Designing a minibinder for a cyanobacterial DUF4087 domain-containing protein

Target sequence: MNQKLIKTLGLWVGLMIFSGSPAYAVEKRCGWIDNPTPANWFLTDRNNTWTISAQGGYQAKGMDKIPDVTTGQFIKTNGNYGYACGCMNVTTDKRKKRIIQIQSFTQLKLNQCRTDRSLPPR

Starting binder sequence: NEFKEKYGIEGNYGFALFQAVRDPSIPIEQQYEFYIKLNPESKYTLEQFKKYYELYKKYKKERQ

Predicted structure:
């Protein structure tokens, strides 16, 4: 009786320590990086259009991981606003379709998104 | 980058300065308002934002 109780308690303590928050797993997501107007940023990948930042009061952590995307492989749609192609390592809120945290950002050539059949055309 | 290392400016505040320099047609006060609305607990003031905006402009110009 005491032996089963001790082993069960030990196992539960170990499992509790191991079961940290998996809801914040880092994911690599690639696609169109849109900045169409001030304070509005989106990632459109094969799965969703994810909100990175929205003028109404949302902004992901780690926005400073986004470099100056305008220096080459970028299409201007409104002054210095427009879109690029990129990959990001991020955490997400899948219910709200939001980027929570940007860990890293790699800008790609525009043609990489243009030829990707899983992405909407631009 | 060298500017962030020299002045210890990072995160979404550093991003806001970059965005402000990228679009000089928007008044600096409006650029600060965008930042503070999204970061209401920020300790940075408009006066500090204007100071670092001018320093960042100088930094970018020197690297061109």
């Amino acid at each position: 009786m005491n032996q089963k109780l001790i082993k069960t308690l030990g196992l539960w303590v170990g499992l509790m320590i191991f079961s940290g928050s998996p809801a914040y797993a880092v994911e690599k997501r690639c696609g169109w990086i849109d900045n169409p107007t001030p304070a509005n940023w989106f990632l459109t990948d094969r799965n969703n259009t994810w909100t990175i930042s929205a003028q109404g009061g949302y902004q992901a952590k780690g926005m400073d991981k986004i470099p100056d995307v305008t220096t080459g492989q970028f299409i201007k749609t409104n002054g210095n606003y427009g879109y690029a192609c990129g990959c990001m390592n991020v955490t997400t809120d899948k219910r709200k379709k939001r980027i929570i945290q940007i860990q890293s950002f790699t800008q790609l050539k525009l043609n990489q998104c243009r030829t990707d059949r899983s992405l909407p055309p631009r | 980058n060298e500017f962030k290392e020299k002045y210890g400016i990072e995160g979404n505040y550093g991003f806001a300065l970059f965005q402000a320099v990228r679009d000089p047609s928007i008044p600096i006060e409006q650029q600060y308002e965008f930042y503070i609305k999204l970061n209401p607990e920020s300790k940075y003031t408009l006066e500090q934002f204007k100071k670092y905006y001018e320093l960042y402009k100088k930094y970018k110009k020197e690297r061109q």

Every structure and outcome here comes from computation, not from an assay.

1. Could p.Gly11Leu cost the binder some of its predicted grip on the target? Prediction: Yes, the grip loosens. In the template, the best design so far, Gly11 in helix 2 hydrogen-bonds through its backbone to target Asp64. The variant has no reliable placement, perhaps because a leucine side chain crowds this close approach. The starting design remains the template.

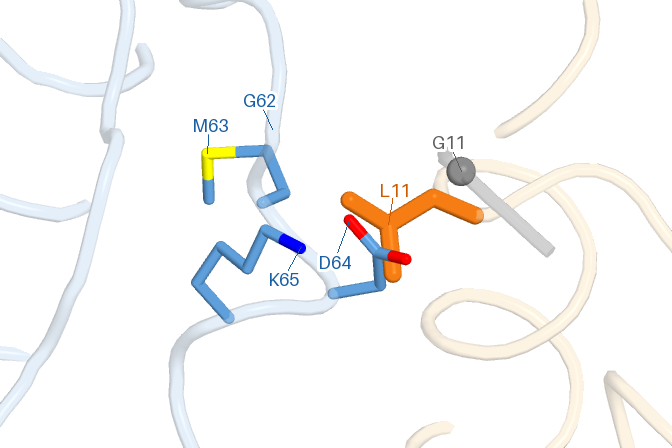
The p.Gly11Leu variant is overlaid on the template's pose near target Met63 and Asp64, with the old side chain gray, the new one orange and target residues blue. Each close-up shows one of several predicted models, with close polar atoms joined by dashes; the text counts only contacts that most of the models share.

2. Do p.Asn12Tyr, p.Phe15Tyr and p.Arg22Lys together reduce the binder's modelled affinity? Prediction: Yes, they reduce it. In the template's helix 2, Asn12 hydrogen-bonds to target Gln59 and the backbone of Ala60 and Met63. Phe15 rests on target Trp41, Met63 and Asp64, while Arg22 bonds to target Asn35 and Asn80. No dependable complex emerges, and no single mutation can be blamed. All three are dropped.

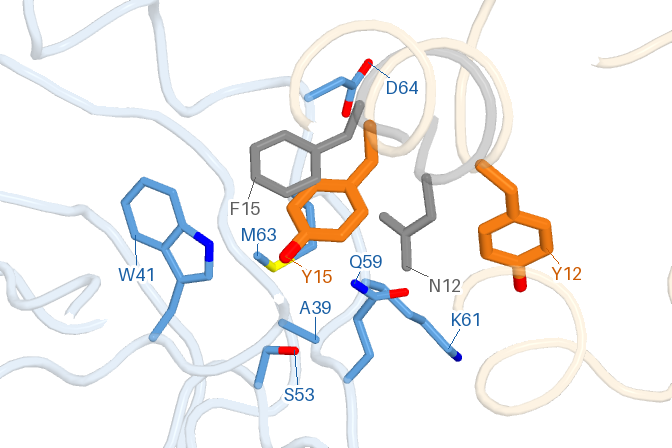
Mutations p.Asn12Tyr and p.Phe15Tyr are overlaid on the template's pose near target Trp41, Gln59 and Met63.

3. Verdict on p.Gln19Val, p.Lys37Asn and p.Asn39Ser? Prediction: Detrimental. Template Gln19 only grazes target Asn35 and Trp41, Lys37 has no lasting contact, and loop residue Asn39 hydrogen-bonds to target Gln59. The shorter serine may miss that partner, but the variant's position is uncertain and the mutations are not separated. The template stands.

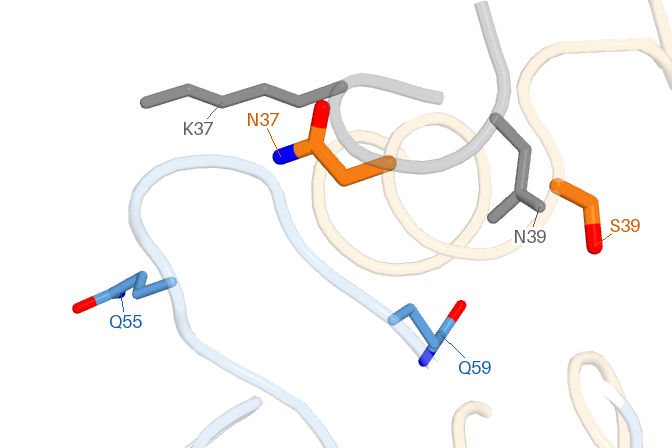
Mutations p.Asn39Ser and p.Lys37Asn are overlaid on the template's pose near target Gln55 and Gln59.

4. Is the p.Asn12Leu variant expected to be a weaker or stronger partner for the target? Prediction: Weaker, it appears. Leucine is close to asparagine in size but lacks the amide that can bond to target Gln59 and the backbone of Ala60 and Met63. This mutation alone leaves the binder without a trustworthy placement, suggesting that the site needs that polar group. Asn12 stays.

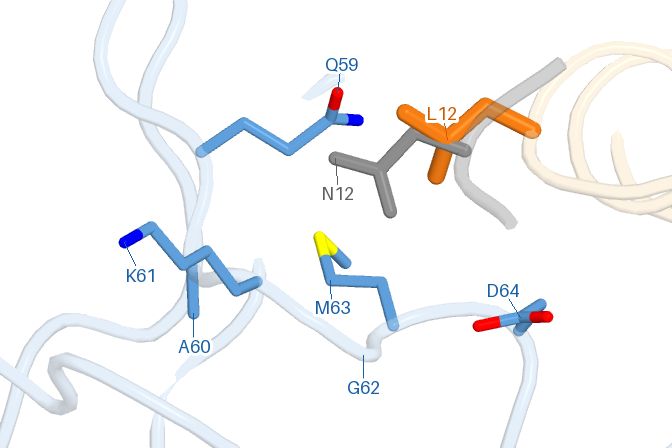
Mutation p.Asn12Leu is shown with target Gln59, Ala60 and Met63.

5. Could p.Phe15Tyr, p.Arg22His and p.Lys37Tyr weaken the predicted grip? Prediction: Yes, the grip loosens. Tyrosine adds a hydroxyl where Phe15 meets the greasy side chains of target Trp41 and Met63, and histidine lacks the reach of Arg22 toward target Asn35. Either could matter, as could replacing Lys37, though it has no steady partner. The model settles on no clear complex, and the template is kept.

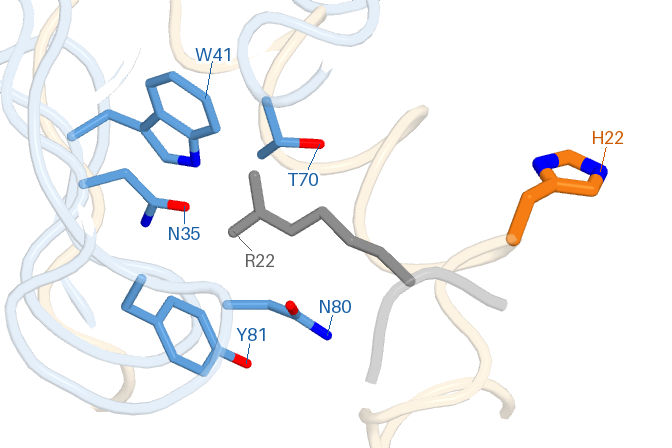
Mutation p.Arg22His is overlaid on the template's pose near target Asn35, Asn80 and Tyr81.

6. Does p.Leu38Ala reduce the binder's computed affinity? Prediction: No, it raises it greatly. Alanine in helix 3 lies against the same target strand as leucine, at Gly57, Tyr58 and Gln59. Elsewhere, binder Arg22 gains a hydrogen bond to the backbone of target Asn80 and binder Phe34 reaches target Ala39, while binder Asn12 stops packing against target Gln59. The smaller side chain probably lets the helix settle closer. This variant becomes the template.

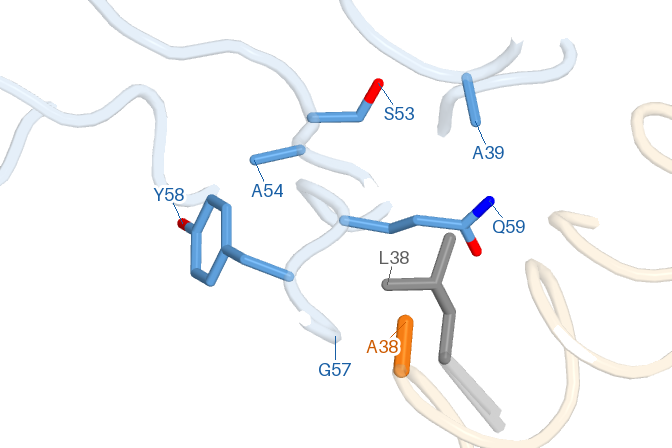
Mutation p.Leu38Ala is shown with target Gly57, Tyr58 and Gln59.

7. Verdict on p.Ile26Leu? Prediction: Strongly detrimental. Ile26 sits in a binder loop against target Pro38, and with leucine the binder can no longer be placed reliably. The two side chains differ only in branching, and the contacts do not explain so large an effect. Ile26 is retained.

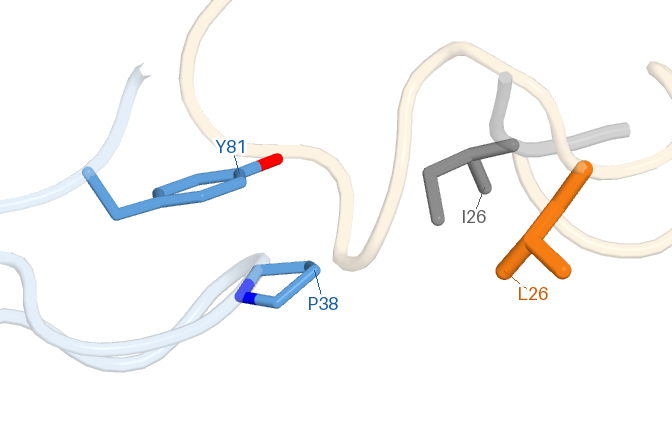
The p.Ile26Leu variant is overlaid on the template's pose near target Pro38 and Tyr81.

8. Do p.Tyr13Leu, p.Gly14Leu and p.Gln31Trp make a weaker or stronger partner in the model? Prediction: Stronger, it appears. None of the old residues has a steady target contact. Leu13 still has none, Leu14 brushes target Asp64, and Trp31 in helix 3 covers target Pro38 and Ala39. Binder Phe15 gains target Ile66, and binder Gln19 bonds to target Trp41. Hydrogen bonds are lost from binder Gly11, Asn12 and Arg22 to target Asp64, Gln59 and the Asn80 backbone, respectively. Tryptophan suits a nonpolar loop and leucine favors helices more than glycine does, but neither effect is isolated. All three mutations join the template.

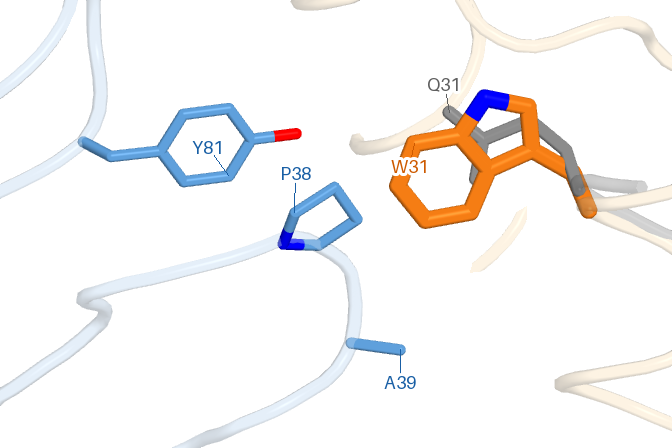
Mutation p.Gln31Trp is shown with target Pro38, Ala39 and Tyr81.

9. Could p.Phe15Ile, p.Phe18Tyr and p.Arg22His cost the binder some predicted grip? Prediction: Yes, the grip loosens sharply. Ile15 keeps target Met63 but loses Trp41, Asp64 and Ile66. His22 bonds to target Asn80 through its own backbone but gives up Asn35, and binder Asn12 loses its hold on target Ala60 and Met63. These losses seem to outweigh a new hydrogen bond from Tyr18 to target Asp68. The step 8 template remains.

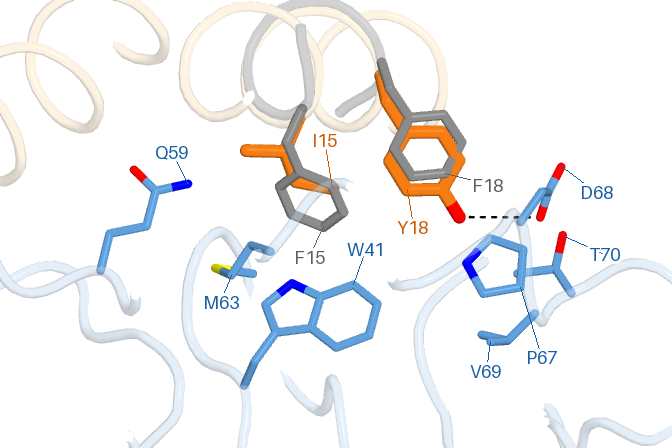
Mutations p.Phe15Ile and p.Phe18Tyr are shown with target Trp41, Met63 and Asp68.

10. Do p.Gln19Ser, p.Glu41Asp and p.Arg63Asn lower the modelled affinity? Prediction: No, they leave it about as is. Ser19 lacks the hydrogen bond that Gln19 makes to target Trp41, and binder Phe15 loses target Ile66, so both contacts look dispensable. Binder positions 41 and 63, in a loop and helix 4, have no stable target contact before or after. The mutations are not adopted.

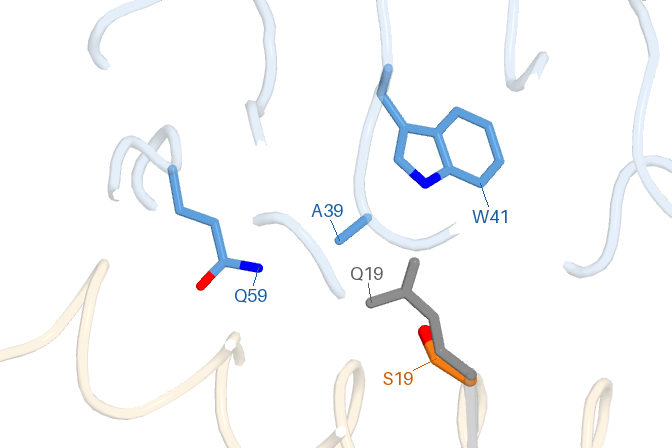
Mutation p.Gln19Ser is shown with target Ala39, Trp41 and Gln59.

11. Verdict on p.Phe34Tyr? Prediction: Neutral. The ring in helix 3 still lies against target Ala39 and Gln55, and the new hydroxyl hydrogen-bonds to that glutamine. The bond may simply replace ones made with water, giving little net gain. The template keeps Phe34.

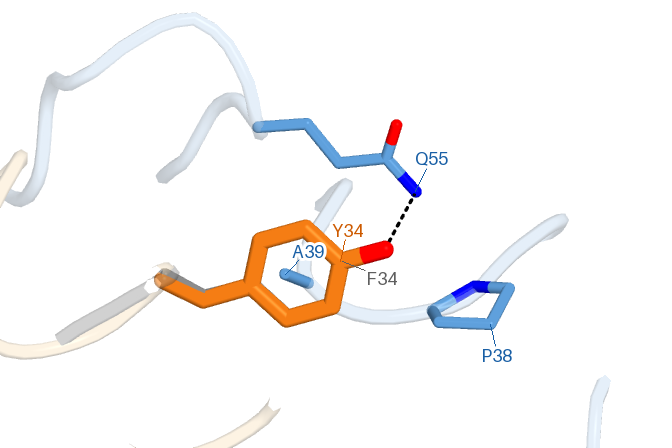
Mutation p.Phe34Tyr is shown with target Pro38, Ala39 and Gln55.

12. Is the p.Ile26Tyr variant expected to be a weaker or stronger partner? Prediction: Apparently neither. Tyrosine rests on target Pro38 as isoleucine does. Binder Phe34 also picks up that proline, while binder Trp31 loses target Ala39. Since the larger tyrosine is tolerated, bulk alone cannot explain the leucine result in step 7. The template is unchanged.

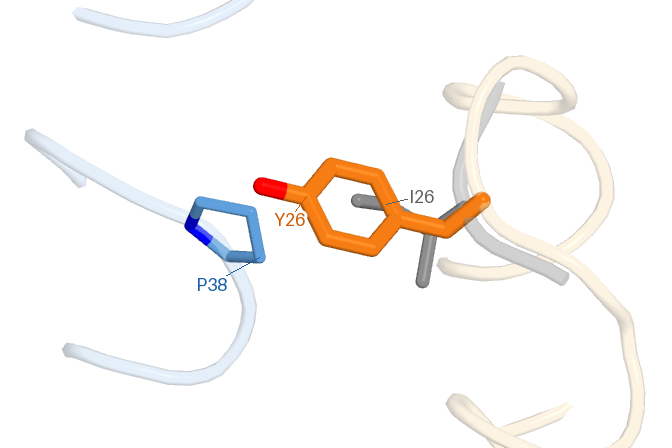
Mutation p.Ile26Tyr is shown with target Pro38.

13. Could p.Gln19Ala loosen the predicted grip? Prediction: No, the grip stays much as before. Alanine cannot hydrogen-bond to target Trp41, and binder Phe15 and Trp31 lose target Ile66 and Ala39, respectively. As in step 10, the glutamine's bond seems to contribute little. With nothing gained, Gln19 stays.

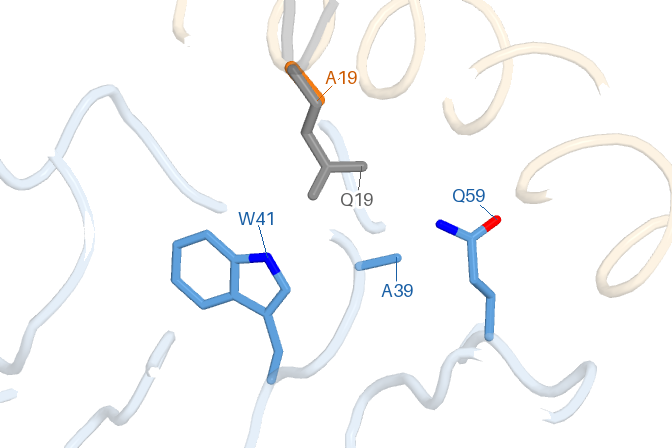
Mutation p.Gln19Ala is shown with target Ala39, Trp41 and Gln59.

14. Do p.Lys4Met, p.Phe15Leu and p.Phe34Ile reduce the computed affinity? Prediction: Yes, they reduce it greatly. Methionine cannot form the salt bridge that Lys4 in helix 1 makes with target Asp64. The other mutations remove the rings that cover target Trp41 and Met63 on one side and Ala39 and Gln55 on the other. No credible complex results, and each mutation's share is unknown. The template holds.

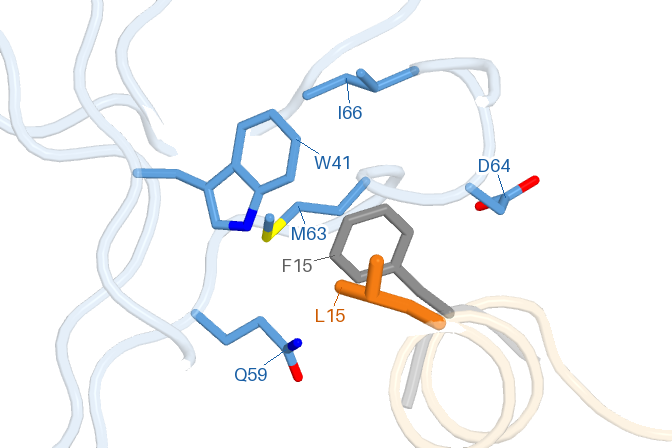
Mutation p.Phe15Leu is shown with target Trp41, Met63, Asp64 and Ile66.

15. Verdict on p.Lys4Leu, p.Leu14Gln and p.Asp23Met? Prediction: Strongly detrimental. Binder position 4 again loses the charge that pairs with target Asp64, which Leu14 only skims. In the binder loop, methionine replaces an aspartate that hydrogen-bonds to target Tyr81. The two lost polar links are plausible causes, though the variant's placement is too uncertain to tell. None is carried forward.

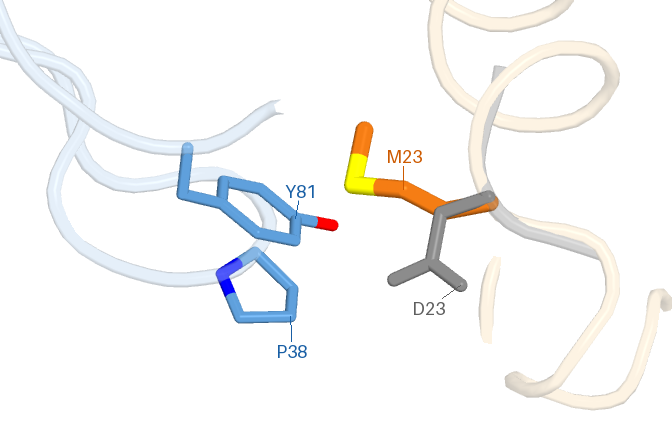
Mutation p.Asp23Met is overlaid on the template's pose near target Pro38 and Tyr81.

16. Do p.Arg22Gln, p.Lys37Ile and p.Ala38Phe make a weaker or stronger partner in the model? Prediction: Much weaker, it appears. The binder docks differently. Position 22 leaves target Asn35 and Asn80 for Asn48 and Thr49, and position 37 shifts its light contact from around target Gln55 to around Thr37 and Thr77. Phe38 abandons the target strand at Gly57 for a patch including Asp34, Pro36 and Tyr83. A ring may not fit where alanine outperforms leucine, although the other mutations could contribute. The template stays.

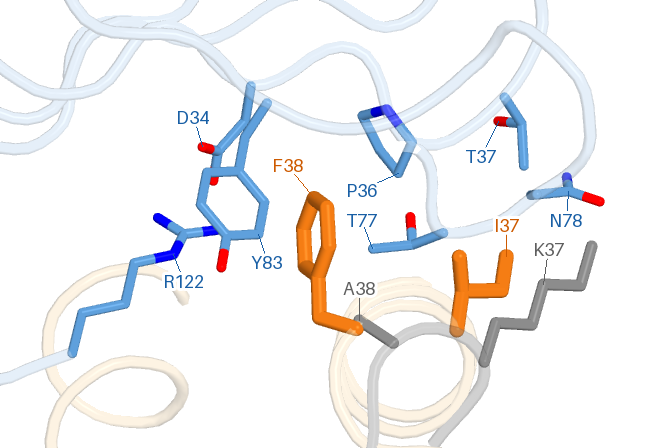
Mutations p.Ala38Phe and p.Lys37Ile are shown near target Asp34, Pro36, Thr77 and Tyr83, with the old binder overlaid on the new pose.

17. Could p.Phe15Val, p.Asp23Lys and p.Asn39Val cost the binder some predicted grip? Prediction: Yes, the grip loosens markedly. Valine offers far less surface than Phe15 for target Trp41 and Met63. Lys23 reverses the charge beside target Tyr81, and Val39 has no amide for target Gln59. Any of these might explain why no convincing complex forms, and all are discarded.

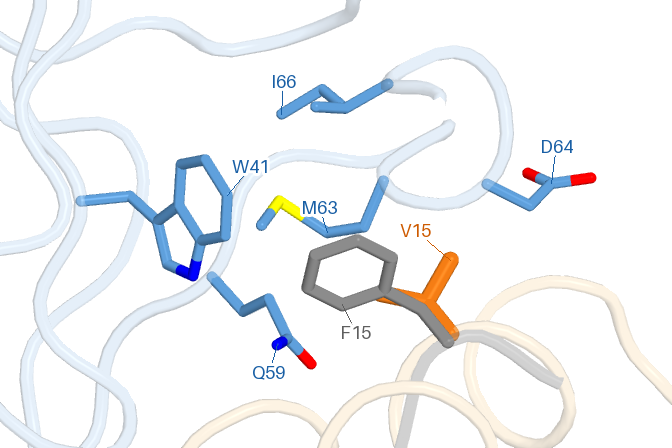
Mutation p.Phe15Val is overlaid on the template's pose near target Trp41, Met63 and Ile66.

The best design overall is the step 8 template, carrying p.Tyr13Leu, p.Gly14Leu, p.Gln31Trp and p.Leu38Ala. It is predicted to bind far better than the start, with a confidently modelled interface.

Final binder sequence: NEFKEKYGIEGNLLFALFQAVRDPSIPIEQWYEFYIKANPESKYTLEQFKKYYELYKKYKKERQ

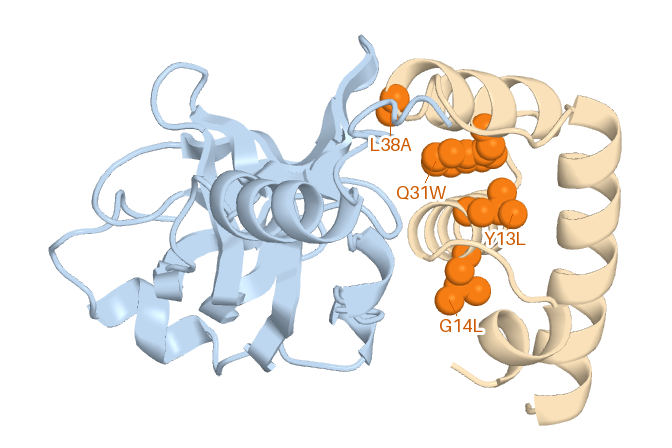
The final complex shows the target in pale blue and the binder in pale orange, with side chains that differ from the start as orange spheres.

What does this target want from a binder? The predictions favor a small side chain at binder position 38, against the target strand from Gly57 to Gln59, and an asparagine at 12 to bond with the target backbone around Ala60 and Met63. They also favor keeping Gly11 and having Ile26 or Tyr26 on target Pro38. Binder position 34 accepts phenylalanine or tyrosine, and Trp31 over target Pro38 and Ala39 is favored as a package with Leu13 and Leu14.

Binder Phe15 appears to be the nonpolar anchor on target Trp41 and Met63, with Phe18 nearby on target Asp68. Polar links run from binder Lys4 to target Asp64, Arg22 to target Asn35, Asp23 to target Tyr81, and Asn39 to target Gln59. Every variant altering one of these fares worse, though always with other mutations present.

The predictions argue against leucine at binder positions 11, 12 and 26, and against bulk at 38. Hydrogen bonds alone are a poor guide, since adding one at binder position 34 or removing one at 19 makes little computed difference.